Designing a minibinder for a bacterial DNA repair protein

The target is bacterial methylated-DNA--[protein]-cysteine S-methyltransferase: MANQISPEFISKETFFKTYPTLYYGTDGGWLAVVTPDEKVCALASRTFPDSHNLLKRYKKHTLIEKKISLPEKLACLLVGTPLQHQVWMALLEIPQGETWSYQQLANYVQRPKAVRAVANAVGANPISPLIPCHRVIRNNGRIGGYYWGSEAKLRLLQEEGVDISTLKTFL

The starting binder has 73 residues: MTLTETVEKLYDKKEGDFTEKQLAKYLEKNGFSKKEAKKYAKLYDKVFELNLDKGGDPDELMEKFEKYVKKHD

Predicted complex (target, then binder):
Amino acid sequence: MANQISPEFISKETFFKTYPTLYYGTDGGWLAVVTPDEKVCALASRTFPDSHNLLKRYKKHTLIEKKISLPEKLACLLVGTPLQHQVWMALLEIPQGETWSYQQLANYVQRPKAVRAVANAVGANPISPLIPCHRVIRNNGRIGGYYWGSEAKLRLLQEEGVDISTLKTFL
Amino acid sequence: MTLTETVEKLYDKKEGDFTEKQLAKYLEKNGFSKKEAKKYAKLYDKVFELNLDKGGDPDELMEKFEKYVKKHD
């Protein structure tokens, strides 16, 4: 099943003009939103609580349910700003079994004074968990927020071999 | 322009990278009184932190800000 991405970037304005209609469906453990030319613009694990909330991001589009088939390497159309693109690509560099702080991520993208903007970009991640935003935690070992809830974040980290016994689950 | 549209314009321009003080100054330049600008910039900062606790999705940030503005007006 899908485990890799091949990213392409598009601005929000151009995306809406180009794709007023999108499709969505499930394949195995995935819920995905795809363009008519079959680029994945959003992905969520069906194991996430309320995974159907993925569709809320596209309420201004015409959304049509259809049968989809997801290859192992996904052609992804990532909708966002230049900072969001930089942050999402940097997230891919965090090895499985490791975590970075939001400050470390901000330093990595050469925006050390923009931690709040970087945190927003992390939260805008459209491809969970293949773009691994769950690997970013707060300083001092606090887990931080996750769009799909702290339990899903902890489960993903534990499955990846992170020692979660030292993580603080309060925000 | 509405309050939310004004804030969203700054957000898009700066990619969310601005302080409370910078937002207040931007609001003043865009037709809000100094008192209103300080009030709404403080409210935005509060909503920003609350939204981070839910994962930090910027689309949800603007919806929450608009909702909180209506409650406080």
């Amino acid at each position: 099943m899908a485990n890799q991405i091949s990213p392409e970037f598009i601005s929000k304005e151009t995306f809406f003009k180009t794709y007023p209609t999108l499709y969505y469906g499930t394949d195995g453990g995935w819920l995905a939103v795809v363009t008519p030319d079959e680029k994945v613009c959003a992905l969520a694990s069906r194991t996430f609580p309320d995974s159907h909330n993925l569709l809320k991001r596209y309420k201004k589009h015409t959304l049509i349910e259809k049968k989809i088939s997801l290859p192992e390497k996904l052609a992804c159309l990532l909708v966002g700003t230049p900072l969001q693109h930089q942050v999402w690509m940097a997230l891919l560099e965090i090895p499985q079994g490791e975590t970075w702080s939001y400050q470390q991520l901000a330093n990595y993208v050469q925006r050390p004074k923009a931690v709040r903007a970087v945190a927003n970009a992390v939260g805008a991640n459209p491809i969970s968990p293949l773009i691994p935003c769950h690997r970013v935690i707060r300083n001092n070992g606090r887990i931080g927020g996750y769009y799909w809830g702290s339990e899903a974040k902890l489960r993903l980290l534990q499955e990846e071999g992170v020692d979660i016994s030292t993580l603080k689950t309060f925000l | 322009m509405t309050l939310t549209e004004t804030v969203e314009k700054l957000y898009d321009k700066k990619e969310g990278d601005f302080t409370e003080k910078q937002l207040a100054k931007y609001l003043e330049k865009n037709g809000f009184s100094k008192k209103e600008a300080k009030k709404y910039a403080k409210l935005y900062d509060k909503v920003f932190e609350l939204n981070l606790d839910k994962g930090g999705d910027p689309d949800e940030l603007m919806e929450k800000f608009e909702k909180y503005v209506k409650k406080h007006d």

The site combines positively charged target residues, including K12, R57, K59, R111, R116 and R138, with a helical patch around A119 and N120 and a loop carrying Y147. The binder meets it with three helices and neighboring loops, rich in acidic side chains.

All structures and binding outcomes here are computed, not measured. Each candidate is made from the incumbent, the best design so far. Residues belong to the binder unless marked as the target's.

1. Problem: What is the net effect of D53->L on binding? Solution: Essentially none is predicted. Loop residue D53 forms a salt bridge with target R138 and rests against target L171, whereas leucine only grazes them. E60 also loses its hydrogen bond to target Y147, while L52 gains contact with target N120, perhaps compensating. The starting design stays.

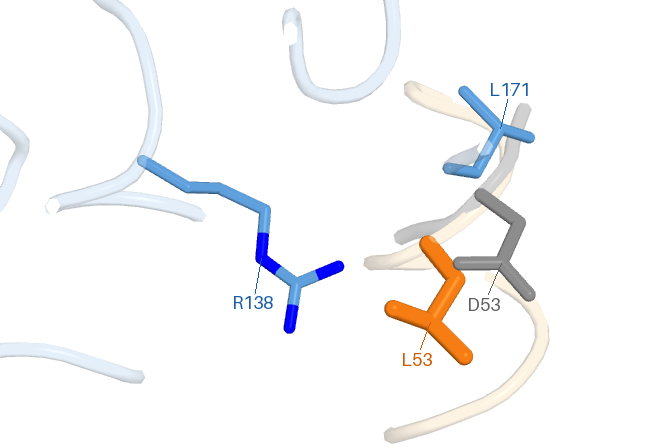
D53->L beside target R138 and L171, with the old side chain gray, the new one orange and target residues blue. In every panel, a dashed line is a polar contact in that particular model; the text goes by what most predictions agree on, which may be fewer bonds.

2. Problem: Consider D12->N, F48->M and L52->P. Do they raise, lower or preserve binding? Solution: They lower predicted binding sharply. D12 has no steady target contact, but F48 on helix 3 lies against target R116 and N120, and loop residue L52 against target A119. The candidate cannot be placed reliably, and no single change can be blamed.

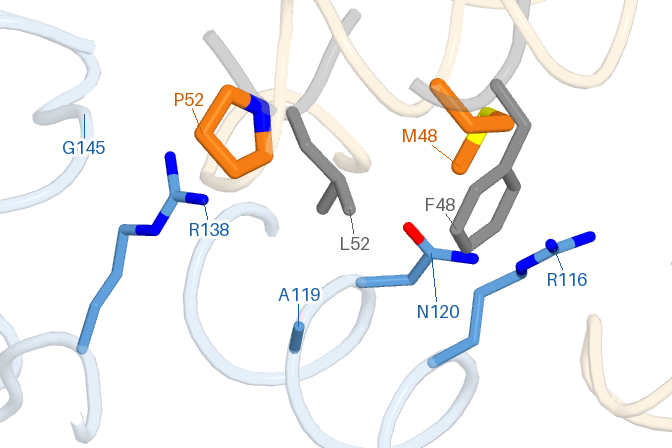
F48->M and L52->P near target R116, A119 and N120.

3. Problem: Would ordering D17->V, F48->L and D53->G give me a better binder? Solution: No, a worse one is predicted, with no dependable binding position. Replacing both loop aspartates removes the charges that pair with target R111 and R138. That is a plausible cost, though the three changes are not separated here.

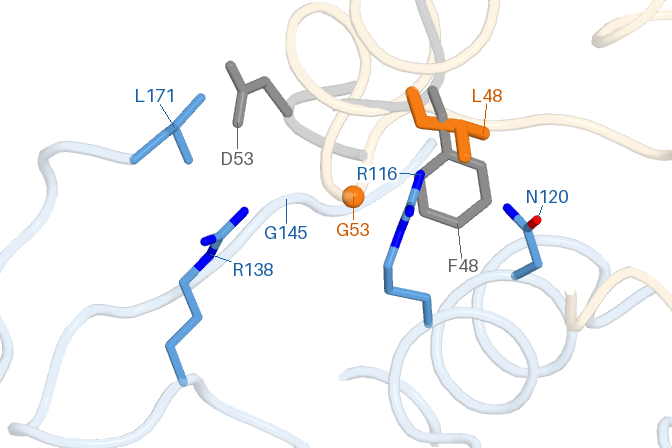
D53->G and F48->L, overlaid on the earlier pose, near target R116, N120 and R138.

4. Problem: Which direction does binding move with F48->L alone? Solution: Upward, in the prediction. Leucine keeps contact with target R116 but gives up target N120, and L52 now touches both. G55 gains a backbone hydrogen bond to target Y147 as E60 loses its own bond there. The smaller side chain may let the loop settle differently. This candidate becomes the incumbent.

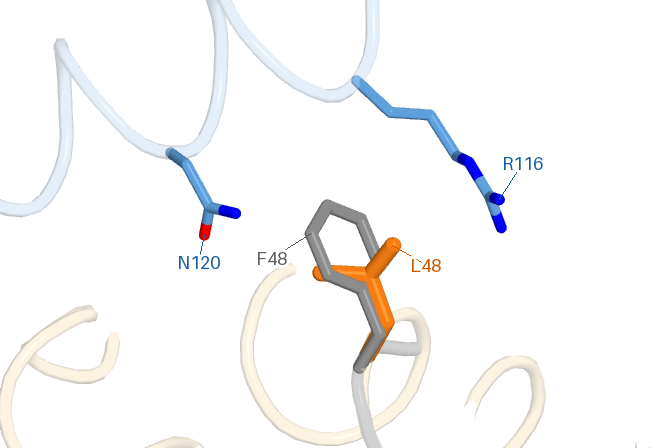
F48->L beside target R116 and N120.

5. Problem: Does a candidate with L48->D, L52->W and K54->V bind less or more avidly? Solution: Far less avidly, as modelled, and its placement is uncertain. The two leucines together cover target R116, A119 and N120, while K54 only skims the target. Adding charge and bulk at that close-fitting patch may be the trouble.

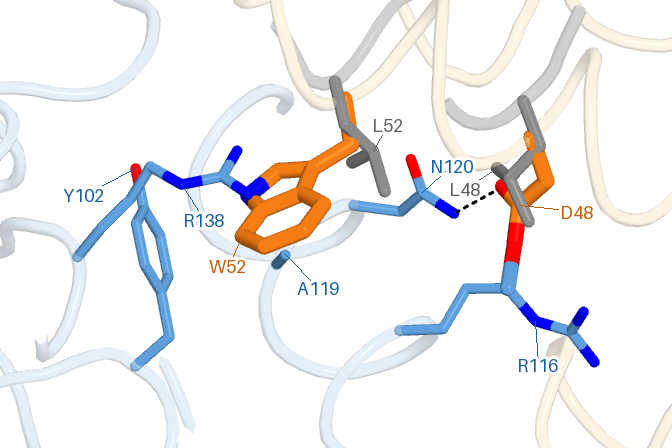
L52->W and L48->D near target Y102, R116, A119 and N120.

6. Problem: Does E49->D reduce affinity? Solution: Yes, it reduces predicted affinity. Both acids form a salt bridge from helix 3 to target R116, so the contacts do not explain the loss. Aspartate's shorter reach or weaker preference for helices could contribute.

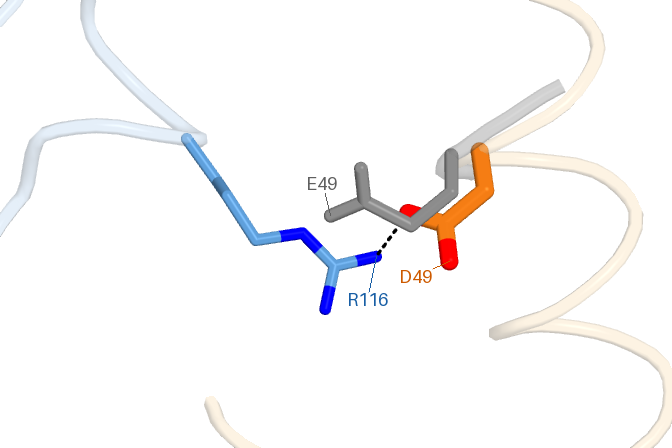
E49->D beside target R116.

7. Problem: What is the net effect of D17->W, P58->H and D59->Q? Solution: A large net loss in computed binding. In the incumbent, D17 pairs with target R111, while on helix 4, P58 touches target N120 and A124 and D59 pairs with target K12. Losing two charges while adding bulk may explain why no convincing complex emerges.

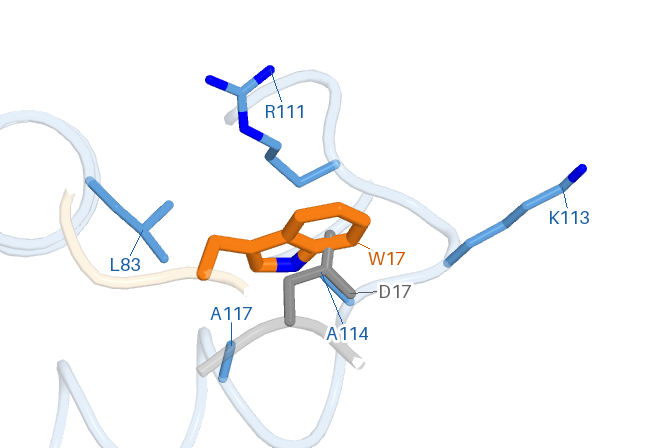
D17->W near target L83, R111, A114 and A117.

8. Problem: Consider E15->R, L52->V and D53->H. Is binding raised, lowered or preserved? Solution: Greatly lowered, by prediction, with no reliable pose. Loop residue E15 hydrogen-bonds to target T81 and the backbone of target L83. Reversing its charge probably suits this positive site poorly, but shortening L52 and removing the acid facing target R138 could also matter.

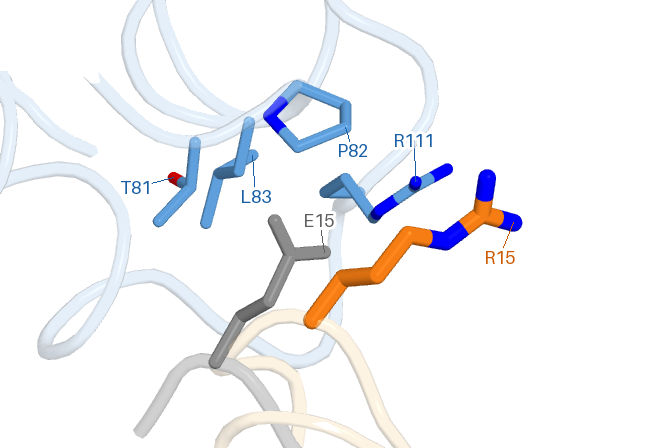
E15->R near target T81, P82, L83 and R111.

9. Problem: Would ordering L52->P alone give me a better binder? Solution: No, a far worse one is expected. Leucine lies across target R116, A119 and N120, and with proline the binder finds no clear position. Proline restricts the backbone and removes its amide hydrogen, which the loop apparently cannot accommodate in this incumbent.

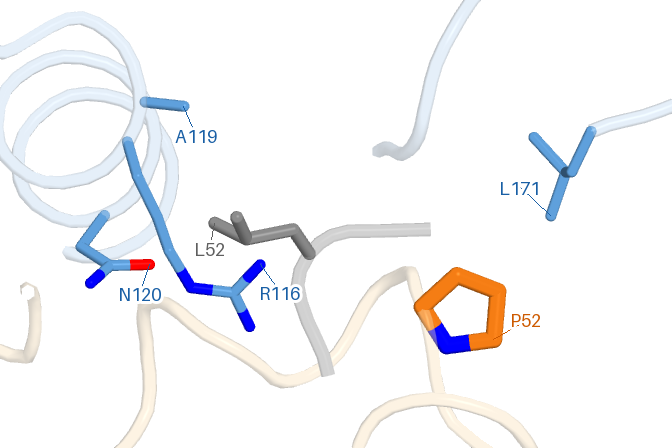
L52->P near target R116, A119, N120 and L171.

10. Problem: Which way does binding move with D17->W, G56->Y and D57->W? Solution: Steeply downward in the model, leaving the pose unresolved. These loop changes remove the acids paired with target R111 and R57, and replace a flexible glycine near target G123 and Y147. Lost attraction and crowding by three aromatic side chains are both plausible causes.

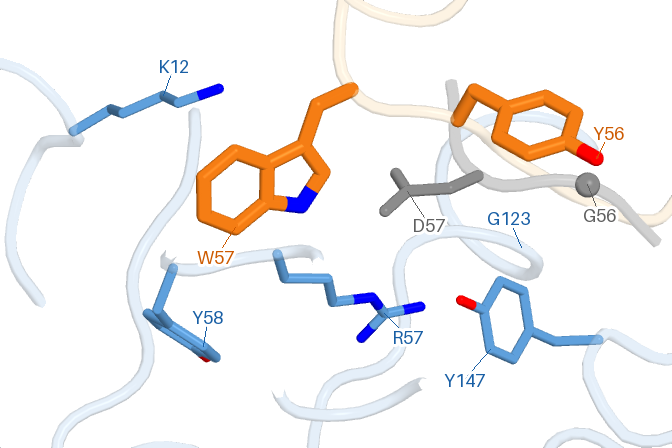
D57->W and G56->Y, overlaid on the earlier pose, near target R57, G123 and Y147.

11. Problem: Does the D57->M candidate bind less or more avidly? Solution: About equally avidly, as computed. Methionine trades the salt bridge with target R57 for packing against target R57 and A124. E8 and D12 gain salt bridges to target K12, while hydrogen bonds to target T81 and Y147 disappear. The exchanges seem to cancel, and the incumbent still carries only F48->L.

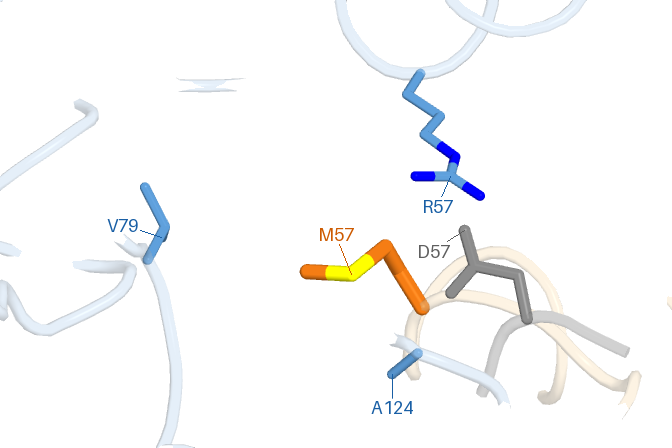
D57->M near target R57, V79 and A124, with the old binder overlaid on the new pose.

12. Problem: Does G55->I reduce affinity? Solution: No, it raises predicted affinity. This loop position swaps a backbone hydrogen bond with target Y147 for packing against it, a natural role for a nonpolar side chain beside an aromatic ring. Among other shifts, D53 gains a hydrogen bond to target Y102 and D57 loses its salt bridge, so the benefit may involve the whole loop. G55->I joins the incumbent.

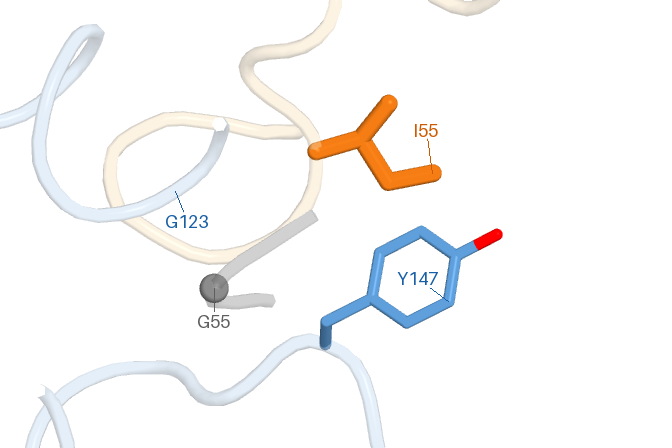
G55->I near target G123 and Y147, with the old binder overlaid on the new pose.

13. Problem: What is the net effect of L48->M, L52->P and P58->T? Solution: A predicted net gain, and all three are kept. M48 reaches target N120 as well as R116. P52 retains leucine's contacts with target R116 and A119, adding packing and a hydrogen bond from its backbone to target N120. The L50 backbone also bonds to target R138, while T58, like the proline it replaces, hardly meets the target. Proline at 52 fares badly in candidate 9, and alongside M48 in candidate 2, so I55 or T58 may help accommodate it. No change can take sole credit.

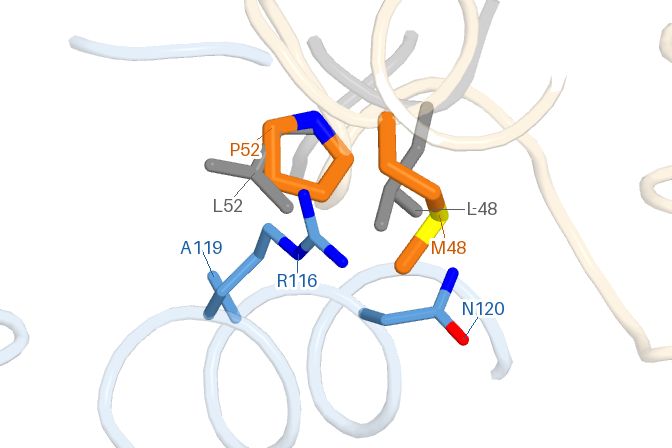
L52->P and L48->M beside target R116, A119 and N120.

14. Problem: Consider D53->I. Does it raise, lower or preserve binding? Solution: It lowers modelled binding severely, and no trustworthy pose remains. D53 now nestles against target Y102, A119 and G145, hydrogen-bonding to the tyrosine and the glycine backbone. Isoleucine's side chain can make neither bond. Leucine is tolerated in candidate 1, suggesting that this position has acquired a stricter role, though isoleucine's branching may also matter.

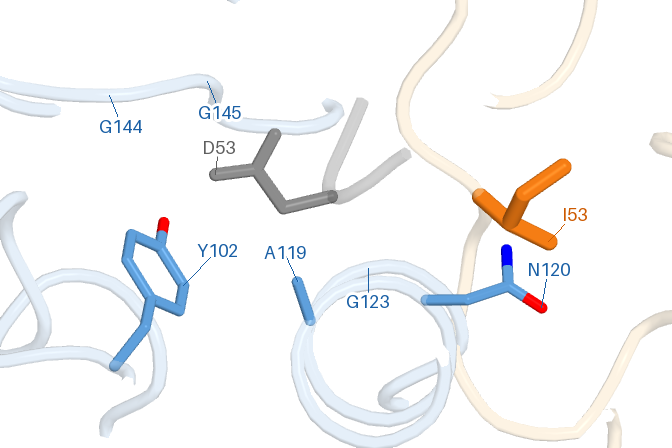
D53->I, overlaid on the earlier pose, near target Y102, A119 and G145.

15. Problem: Would ordering E63->N give me a better binder? Solution: No, the prediction is a much worse one. E63 on helix 4 forms a salt bridge with target K59, which the shorter, neutral asparagine scarcely reaches. K54 also loses contact with target Y146. The charge pair may help hold this side of the interface in place.

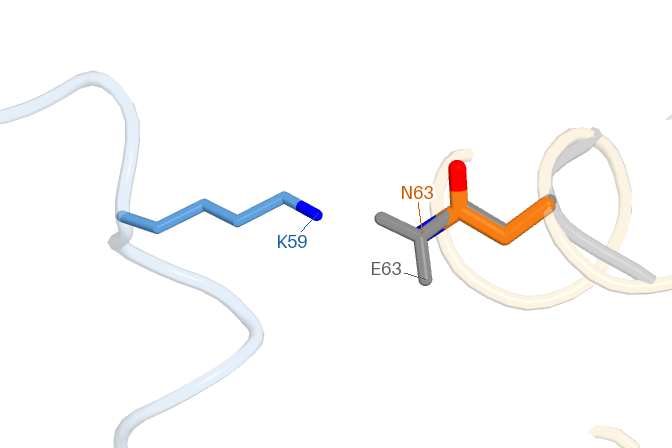
E63->N beside target K59.

The best design is candidate 13, predicted to bind far better than the start, with a confidently modelled interface. It carries F48->M, L52->P, G55->I and P58->T: MTLTETVEKLYDKKEGDFTEKQLAKYLEKNGFSKKEAKKYAKLYDKVMELNPDKIGDTDELMEKFEKYVKKHD

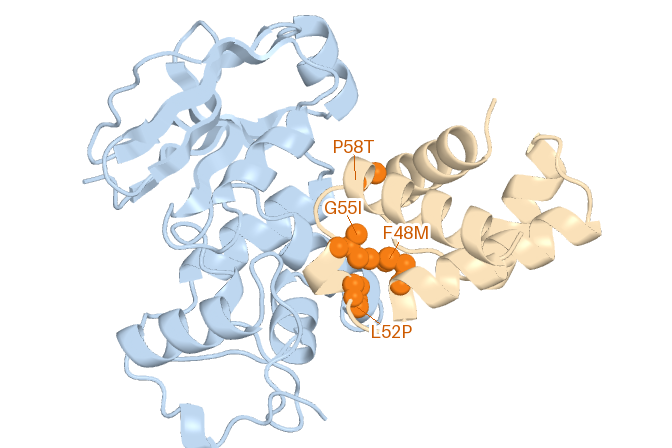
The final complex, with the target pale blue, the binder pale orange and side chains that differ from the start as orange spheres.

The predictions favor acidic side chains facing this target's positive charges. E15 and D17 meet target R111, D45 meets target R116, E8 and D59 meet target K12, and E60 meets target R57. E63, opposite target K59, has the clearest individual support. Glutamate is preferred to aspartate at 49, while the acid at 57 appears replaceable by methionine.

Around target R116, A119 and N120, the favored arrangement has a hydrogen bond from Y11, a medium-sized nonpolar residue at 48, and leucine or proline at 52. Proline is favored only in the design that also has M48, I55 and T58. The loop does best with isoleucine at 55 and, in its final arrangement, aspartate at 53 bonding to target Y102 and G145. The predictions argue against combinations that strip away acids or crowd the loops with large aromatics, and against assuming that a change keeps its effect once its neighbors differ.